User: A tryptophan sits in a loop just past a methionine-rich helix in my target, a PTB domain engulfment adapter from Acorus. My minibinder lays two helices over this site.

Target: MASSPTTFTSSSPAPAVPQNGRDAVYVAAVPLRVAGGPAQMMMSAAHNLNLWDLQHYMVALKPPSPHNQIIVYDFQPQNPEDVWVAIAALSSQSVPGVVLERNLKRLPSKSCWFVGLLRPEGLEVAKEFNRLWPTDLKIGHHDCRHYTDGNTFVSSGME

Starting binder: SFMSAEAKMKLKALAKQLEEMLEMIKKAAKENDDDEDDEEKKELIEMIDELEKMLEKIKEIVEN

Here is the predicted structure of the unmutated complex.
């Protein structure tokens, strides 16, 4: 992830669900952040206008207890801190993207939703989905939300 | 590359808001010129310059 998720201490984590030995699949959303200065001002103006979906979506695979390593996948621009990349993205142009894998110890405390249990082969399915995912990112057409919808659809028992 | 009318409209709105923010910053900088030290003035000038570059790029995208 280009930036760390915003973390707050006041709310409870996403609701625990029965897992029956399977990983729980969640989607999390955090506000898009950029490094300060002029890029921060541009993103603030974009947020104020409320004309774009400026949330960053990610997939989290939470193993059952006692395992505590949550696998996180997301799809983001390769250089999310670059103001010119941000301008291109906001103008509905394709920018170079990347699918990343990270590990967390805890789910985000806000804006995190259970979407289903991971299929028995779901981890391998999710990894294959990541490998085949086209990485040209275009806000509103092929972005982090489309990625999370697709990955969770193929990797979980949701439908 | 072709940009939709919707995308162009969104960028025009962004450019307008950035212009307003830039004018407010310039006005504040002019009003506080006697009270700021050299480092604060340098940082403010650099911010104004970068915002102007960003605004010009956005206008170029919208017009082309």
């Amino acid at each position: 992830m280009a930036s760390s998720p915003t973390t707050f201490t006041s709310s409870s984590p996403a609701p625990a669900v029965p897992q029956n030995g399977r990983d729980a699949v969640y989607v999390a959303a955090v506000p898009l952040r950029v490094a300060g200065g002029p890029a921060q001002m541009m993103m603030s103006a974009a947020h104020n206008l409320n004309l774009w979906d400026l949330q960053h979506y990610m997939v989290a695979l939470k193993p059952p207890s006692p395992h505590n390593q949550i696998i996180v996948y997301d799809f983001q621009p390769q250089n999310p801190e670059d103001v010119w990349v941000a301008i291109a993205a906001l103008s509905s142009q394709s920018v170079p993207g990347v699918v990343l894998e990270r590990n967390l110890k805890r789910l985000p405390s806000k804006s995190c939703w259970f979407v289903g249990l991971l299929r028995p082969e779901g981890l391998e399915v999710a990894k294959e989905f990541n490998r085949l995912w086209p990485t040209d990112l275009k806000i509103g057409h092929h972005d982090c939300r489309h990625y999370t919808d697709g990955n969770t659809f193929v990797s979980s028992g949701m439908e | 590359s072709f940009m939709s009318a919707e995308a162009k409209m969104k960028l025009k709105a962004l450019a307008k808001q950035l212009e307003e923010m830039l004018e407010m910053i310039k006005k504040a900088a002019k009003e506080n010129d006697d009270d700021e030290d050299d480092e604060e003035k340098k940082e403010l000038i650099e911010m104004i310059d970068e915002l102007e570059k960003m605004l010009e790029k956005i206008k170029e995208i919208v017009e082309n």

Expert: That tryptophan is the target's W52. All structures and binding changes here are computed, not measured.

User: The binder's L11 touches target S91, and its Q17 touches target A45 and L49. Does L11F/Q17D bind more tightly or more loosely?

Expert: More loosely, by prediction, with no reliable placement. Either the ring's bulk or a charge beside nonpolar residues could be responsible.

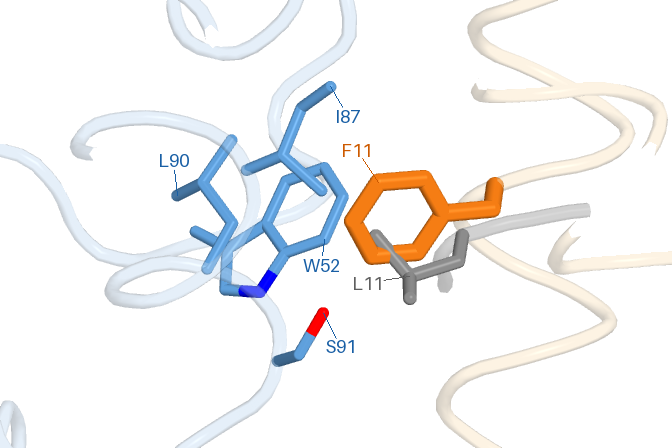
L11F near target W52, I87, L90 and S91, with the old side chain gray, the new orange and target residues blue. In every panel, a dashed line is a polar contact in that particular model; only those that persist from model to model count as bonds in the text.

User: Binder M3 grazes target S91, A7 grazes S91 and S92, and K53 grazes W84. Is M3F/A7G/K53Y worse than the start?

Expert: Yes, it is predicted worse, and its position is uncertain. Glycine may loosen the first helix, but no mutation is isolated.

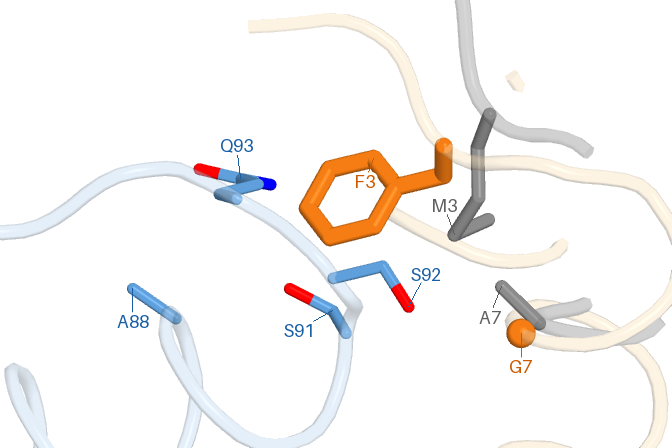
M3F and A7G overlaid on the earlier pose, near target S91, S92 and Q93.

User: Binder M21 rests against target M41. How does M21W fare?

Expert: About equally in the prediction. The ring keeps M41 and adds the target's S44, A45 and N48. Binder L18 gains A45 while M47 loses M41, so the changes may cancel.

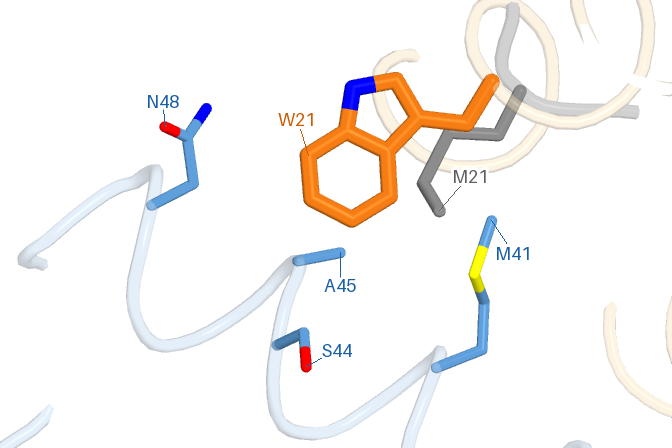
M21W beside target M41, S44, A45 and N48.

User: Does Q17N, shortening the binder side chain against target A45 and L49, tighten or loosen binding?

Expert: It is predicted to loosen it, leaving no dependable pose. A polar amide close to the backbone probably suits this greasy patch poorly.

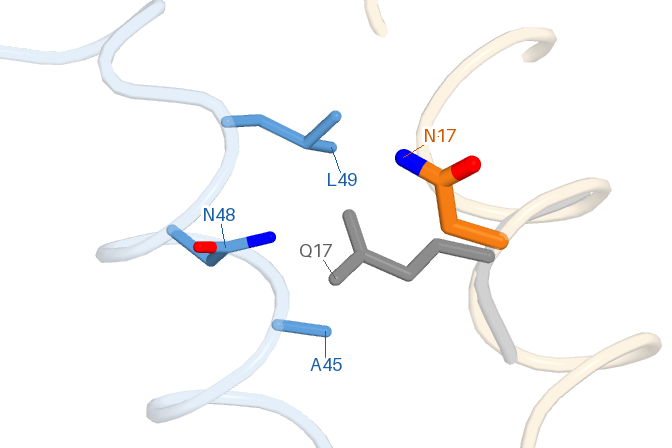
Q17N overlaid on the earlier pose, near target A45, N48 and L49.

User: Binder M21 meets target M41, M54 meets P38, M42, V83 and I87, and I61 brushes I87, S91 and Q93. Is M21F/M54S/I61Y worse?

Expert: Yes, computed binding is worse, and the arrangement is unresolved. Burying serine's hydroxyl among nonpolar residues could be costly, though either ring might also interfere.

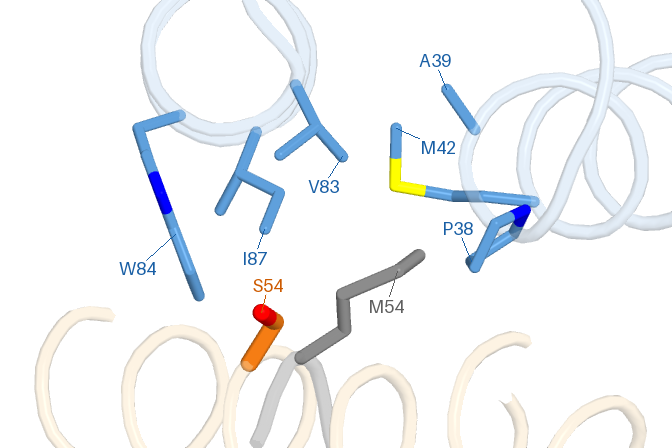
M54S overlaid on the earlier pose, near target P38, M42, V83 and I87.

User: How does K53L/I61Y fare, given binder K53's light contact with target W84 and I61's with I87, S91 and Q93?

Expert: It is predicted to fare worse, without a trustworthy pose. Both variants containing I61Y lose, which casts suspicion on tyrosine without proving anything.

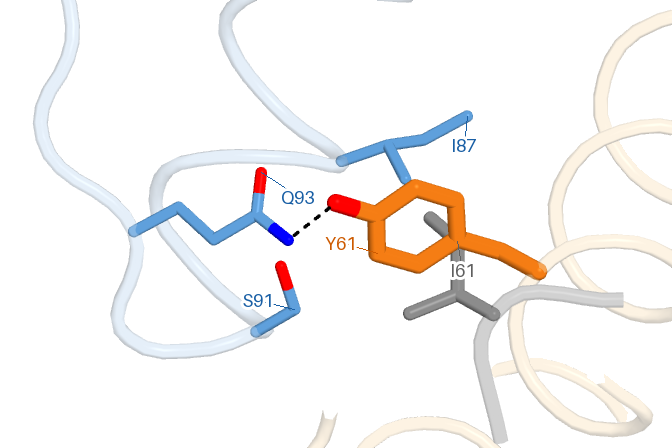
I61Y near target I87, S91 and Q93.

User: Q17A trims the binder's glutamine beside target A45 and L49. Tighter or looser?

Expert: Far tighter, by prediction, making it the best design so far. Alanine only skims A45, but binder M47 gains target P38 and I61 gains S91. A small, nonpolar, helix-favoring residue probably lets the surfaces settle together, as asparagine and aspartate would not.

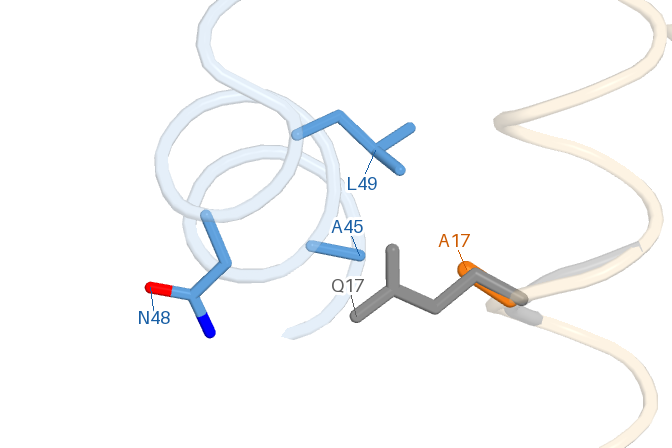
Q17A beside target A45, N48 and L49.

User: Binder M47 now touches target P38, and M54 touches P38, M42, V83, W84 and I87. Is M47F/M54A worse than the Q17A design?

Expert: No, it is predicted better, and both mutations carry forward. F47 covers the target's G37, P38 and M41, while A54 makes only faint contact. Binder K53, K57 and I58 gain W84, I87 and M42 respectively. The second helix may seat closer, though the credit cannot be divided.

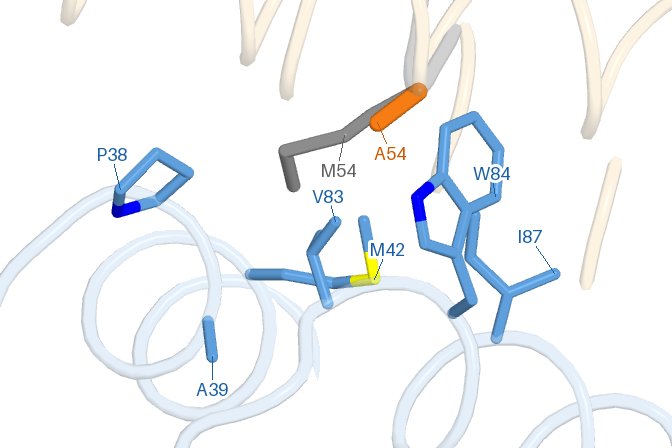
M54A near target P38, M42, V83, W84 and I87.

User: Binder A7 brushes target S92, while E43 and L44 have no lasting contact. How does A7Q/E43D/L44K fare?

Expert: About equally by calculation, so it is not kept. Q7 hydrogen-bonds to S92, and the others still lack steady partners. An exposed hydrogen bond may gain little over bonding to water.

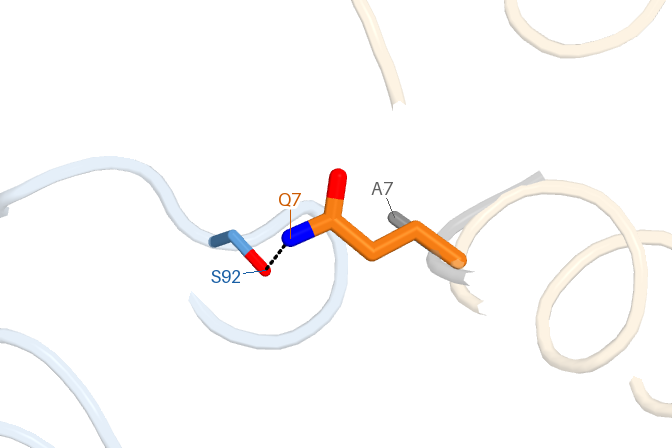
A7Q beside target S92.

User: Binder L11 lies against target L90 and S91, and I58 against M42 and I87. Is L11R/I58T tighter or looser?

Expert: Far looser in the prediction, with no convincing placement. Both mutations put polar groups into mostly hydrophobic contacts, a likely cost.

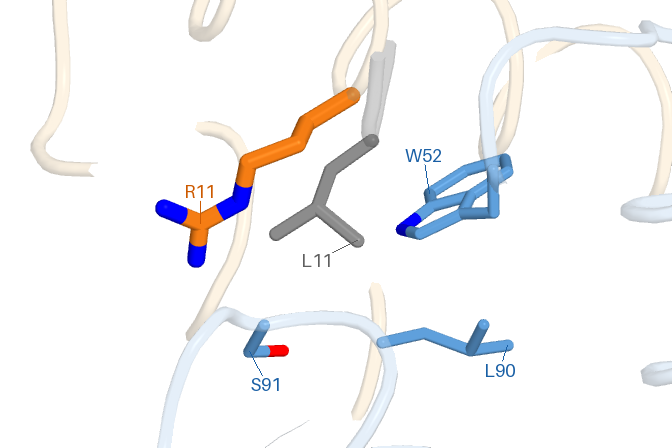
L11R overlaid on the earlier pose, near target W52, L90 and S91.

User: Binder M3 contacts target S91, A13 skims target L49 and L51, and M21 meets M41. Is M3V/A13I/M21E worse?

Expert: No, it is predicted better and becomes the best design so far. I13 presses against both target leucines, E21 retains M41, and V3 grazes S91 and Q93. The binder's F2 backbone gains a hydrogen bond to Q93, and L18 gains M41. Covering the leucines plausibly helps, though I13 is never tested alone.

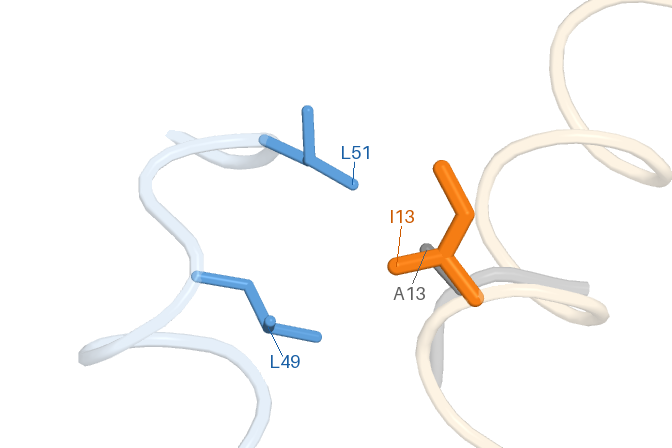
A13I beside target L49 and L51.

User: Binder K53 has no steady target partner in this design. How does K53A fare?

Expert: Comparably, by prediction, so lysine stays. Alanine touches target W84, but perhaps buries too little to matter.

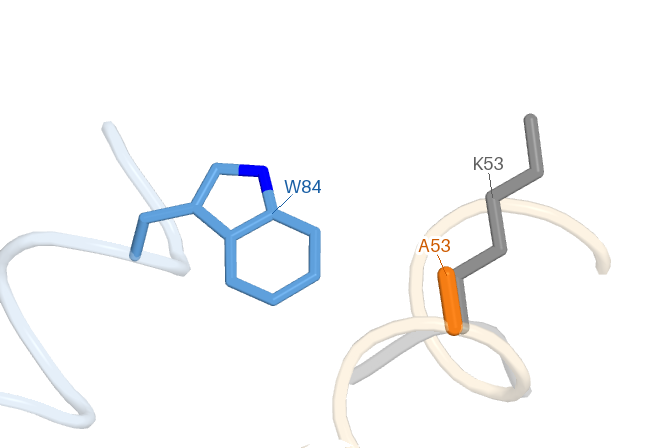
K53A beside target W84.

User: Binder E21 leans on target M41. Does E21F bind more tightly or more loosely?

Expert: Far more loosely, the prediction says, with no settled pose. Tryptophan is tolerated here in the starting design, so bulk alone is a poor explanation, and the contacts offer no other.

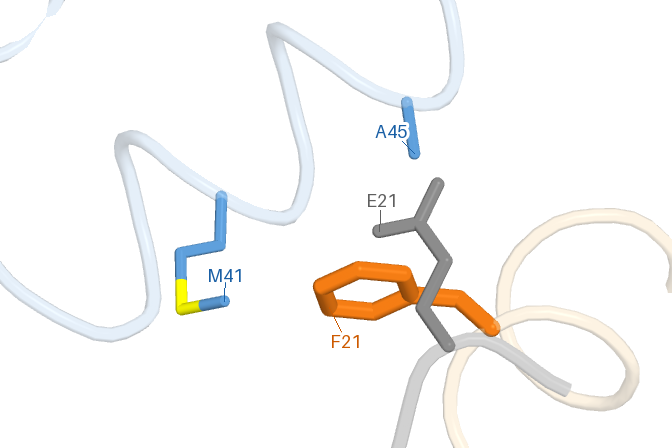
E21F near target M41 and A45.

User: Binder K10 lies along target L51 and W52 and hydrogen-bonds to that leucine's backbone. Is K10R worse?

Expert: No, they are predicted to be comparable, and lysine stays. Arginine still covers both residues but hydrogen-bonds to target S92 instead, apparently an even trade.

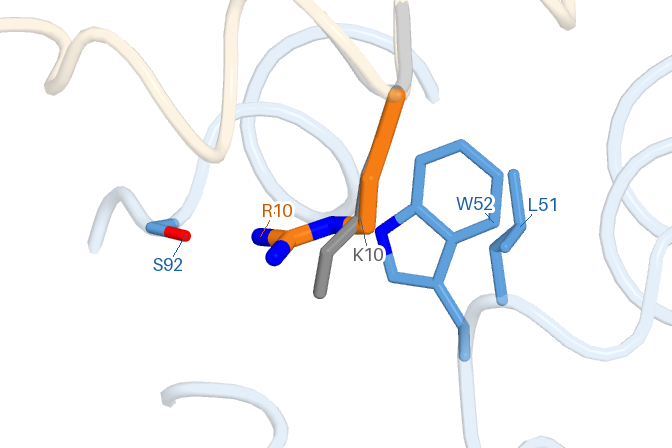
K10R beside target L51, W52 and S92.

User: Binder L14 touches target A45, A46, L49 and W52, binder L18 touches M41 and M42, and the binder's own L51 touches M41. How does L14I/L18V/L51V fare?

Expert: Far worse, as computed. I14 keeps A46 and W52 and adds target L51, but loses A45 and L49. V18 keeps its partners and V51 adds P38, while binder I13 loses L49 and I25 loses M41. Side chains branching near the backbone may fit less snugly and weaken the helices.

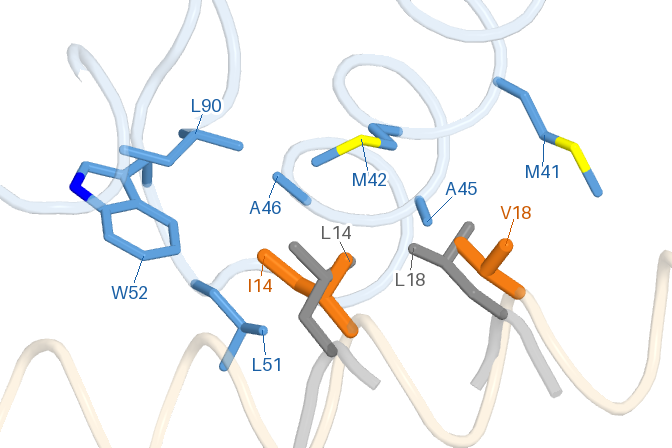
L14I and L18V near target M41, M42, A45, A46 and W52.

User: Binder F2 hydrogen-bonds through its backbone to target Q93, V3 grazes S91 and Q93, and L11 meets L90 and S91. Is F2N/V3L/L11F tighter or looser?

Expert: Predicted binding is far looser, and the placement is unreliable. This echoes the earlier L11F variant and suggests crowding, though both include other mutations.

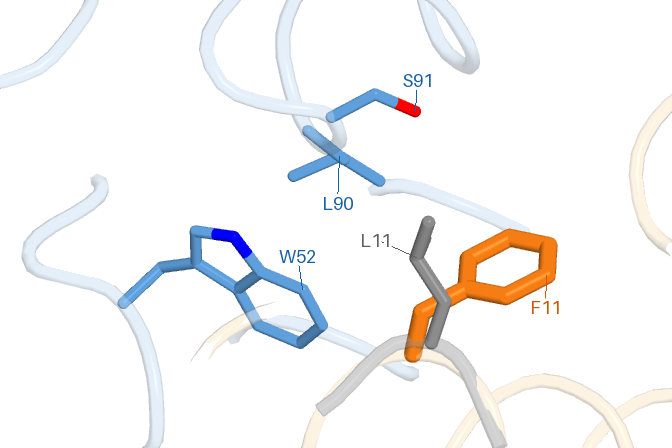
L11F overlaid on the earlier pose, near target W52, L90 and S91.

User: Binder S1 hydrogen-bonds to target Q93, K10 engages target L51 and W52, and L18 meets M41 and M42. Is S1T/K10W/L18F worse?

Expert: Yes, far worse in the prediction, with no clear pose. Tryptophan probably forfeits lysine's hydrogen bond, and phenylalanine may crowd the methionines.

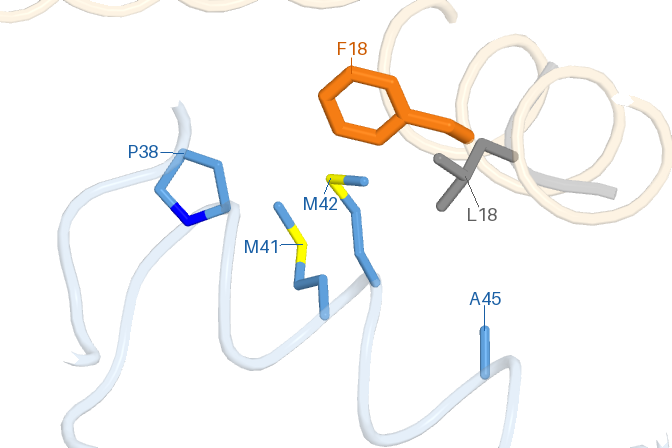
L18F near target P38, M41, M42 and A45.

User: Binder V3 brushes target S91 and Q93, K10 contacts target L51 and W52, and A17 now rests on L49. How does V3Q/K10I/A17I fare?

Expert: It is predicted to fare far worse, with its position undetermined. Isoleucine cannot make lysine's side-chain hydrogen bond and may be too large at position 17, but these effects are not separated.

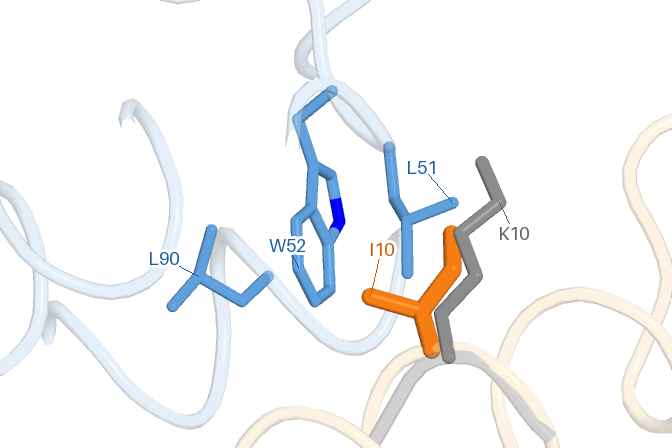
K10I overlaid on the earlier pose, near target L51, W52 and L90.

User: Which design is best overall?

Expert: The one carrying M3V/A13I/Q17A/M21E/M47F/M54A. It is predicted to bind far better than the start, with a confidently modelled interface.

Final binder: SFVSAEAKMKLKILAKALEEELEMIKKAAKENDDDEDDEEKKELIEFIDELEKALEKIKEIVEN

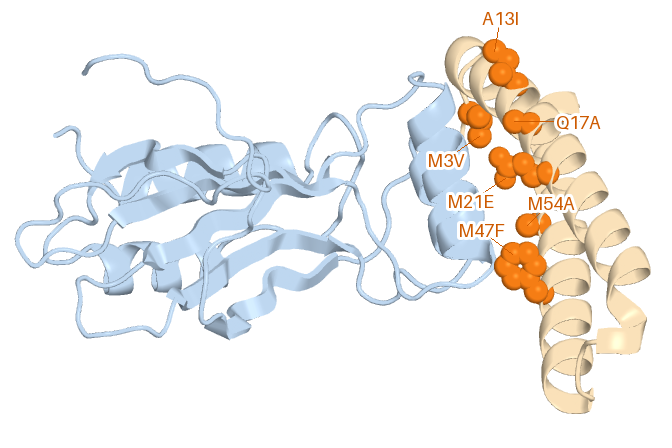
The whole final complex, with the target pale blue, the binder pale orange and side chains differing from the start as orange spheres.

User: What does this target want from a binder?

Expert: The predictions favor a close, mostly nonpolar fit. The clearest evidence is for alanine at binder position 17, beside target A45 and L49. On that helix, they favor leucines at 11, 14 and 18, covering the target's L90, W52 and M41/M42, with isoleucine at 13. Position 10 suits lysine or arginine, long enough to lie along target W52 and still donate a hydrogen bond.

On the second helix, they favor F47 over target G37, P38 and M41 together with a small A54, flanked by the binder's L51 on M41 and I58 on M42 and I87.

They argue against asparagine at 17 and phenylalanine at 21 and, less certainly because mutations came together, against rings at 11, 18 or 61, polar residues in the hydrophobic contacts, and swapping the central leucines for valine or isoleucine. Extra contacts at the rim alone bring no clear predicted gain.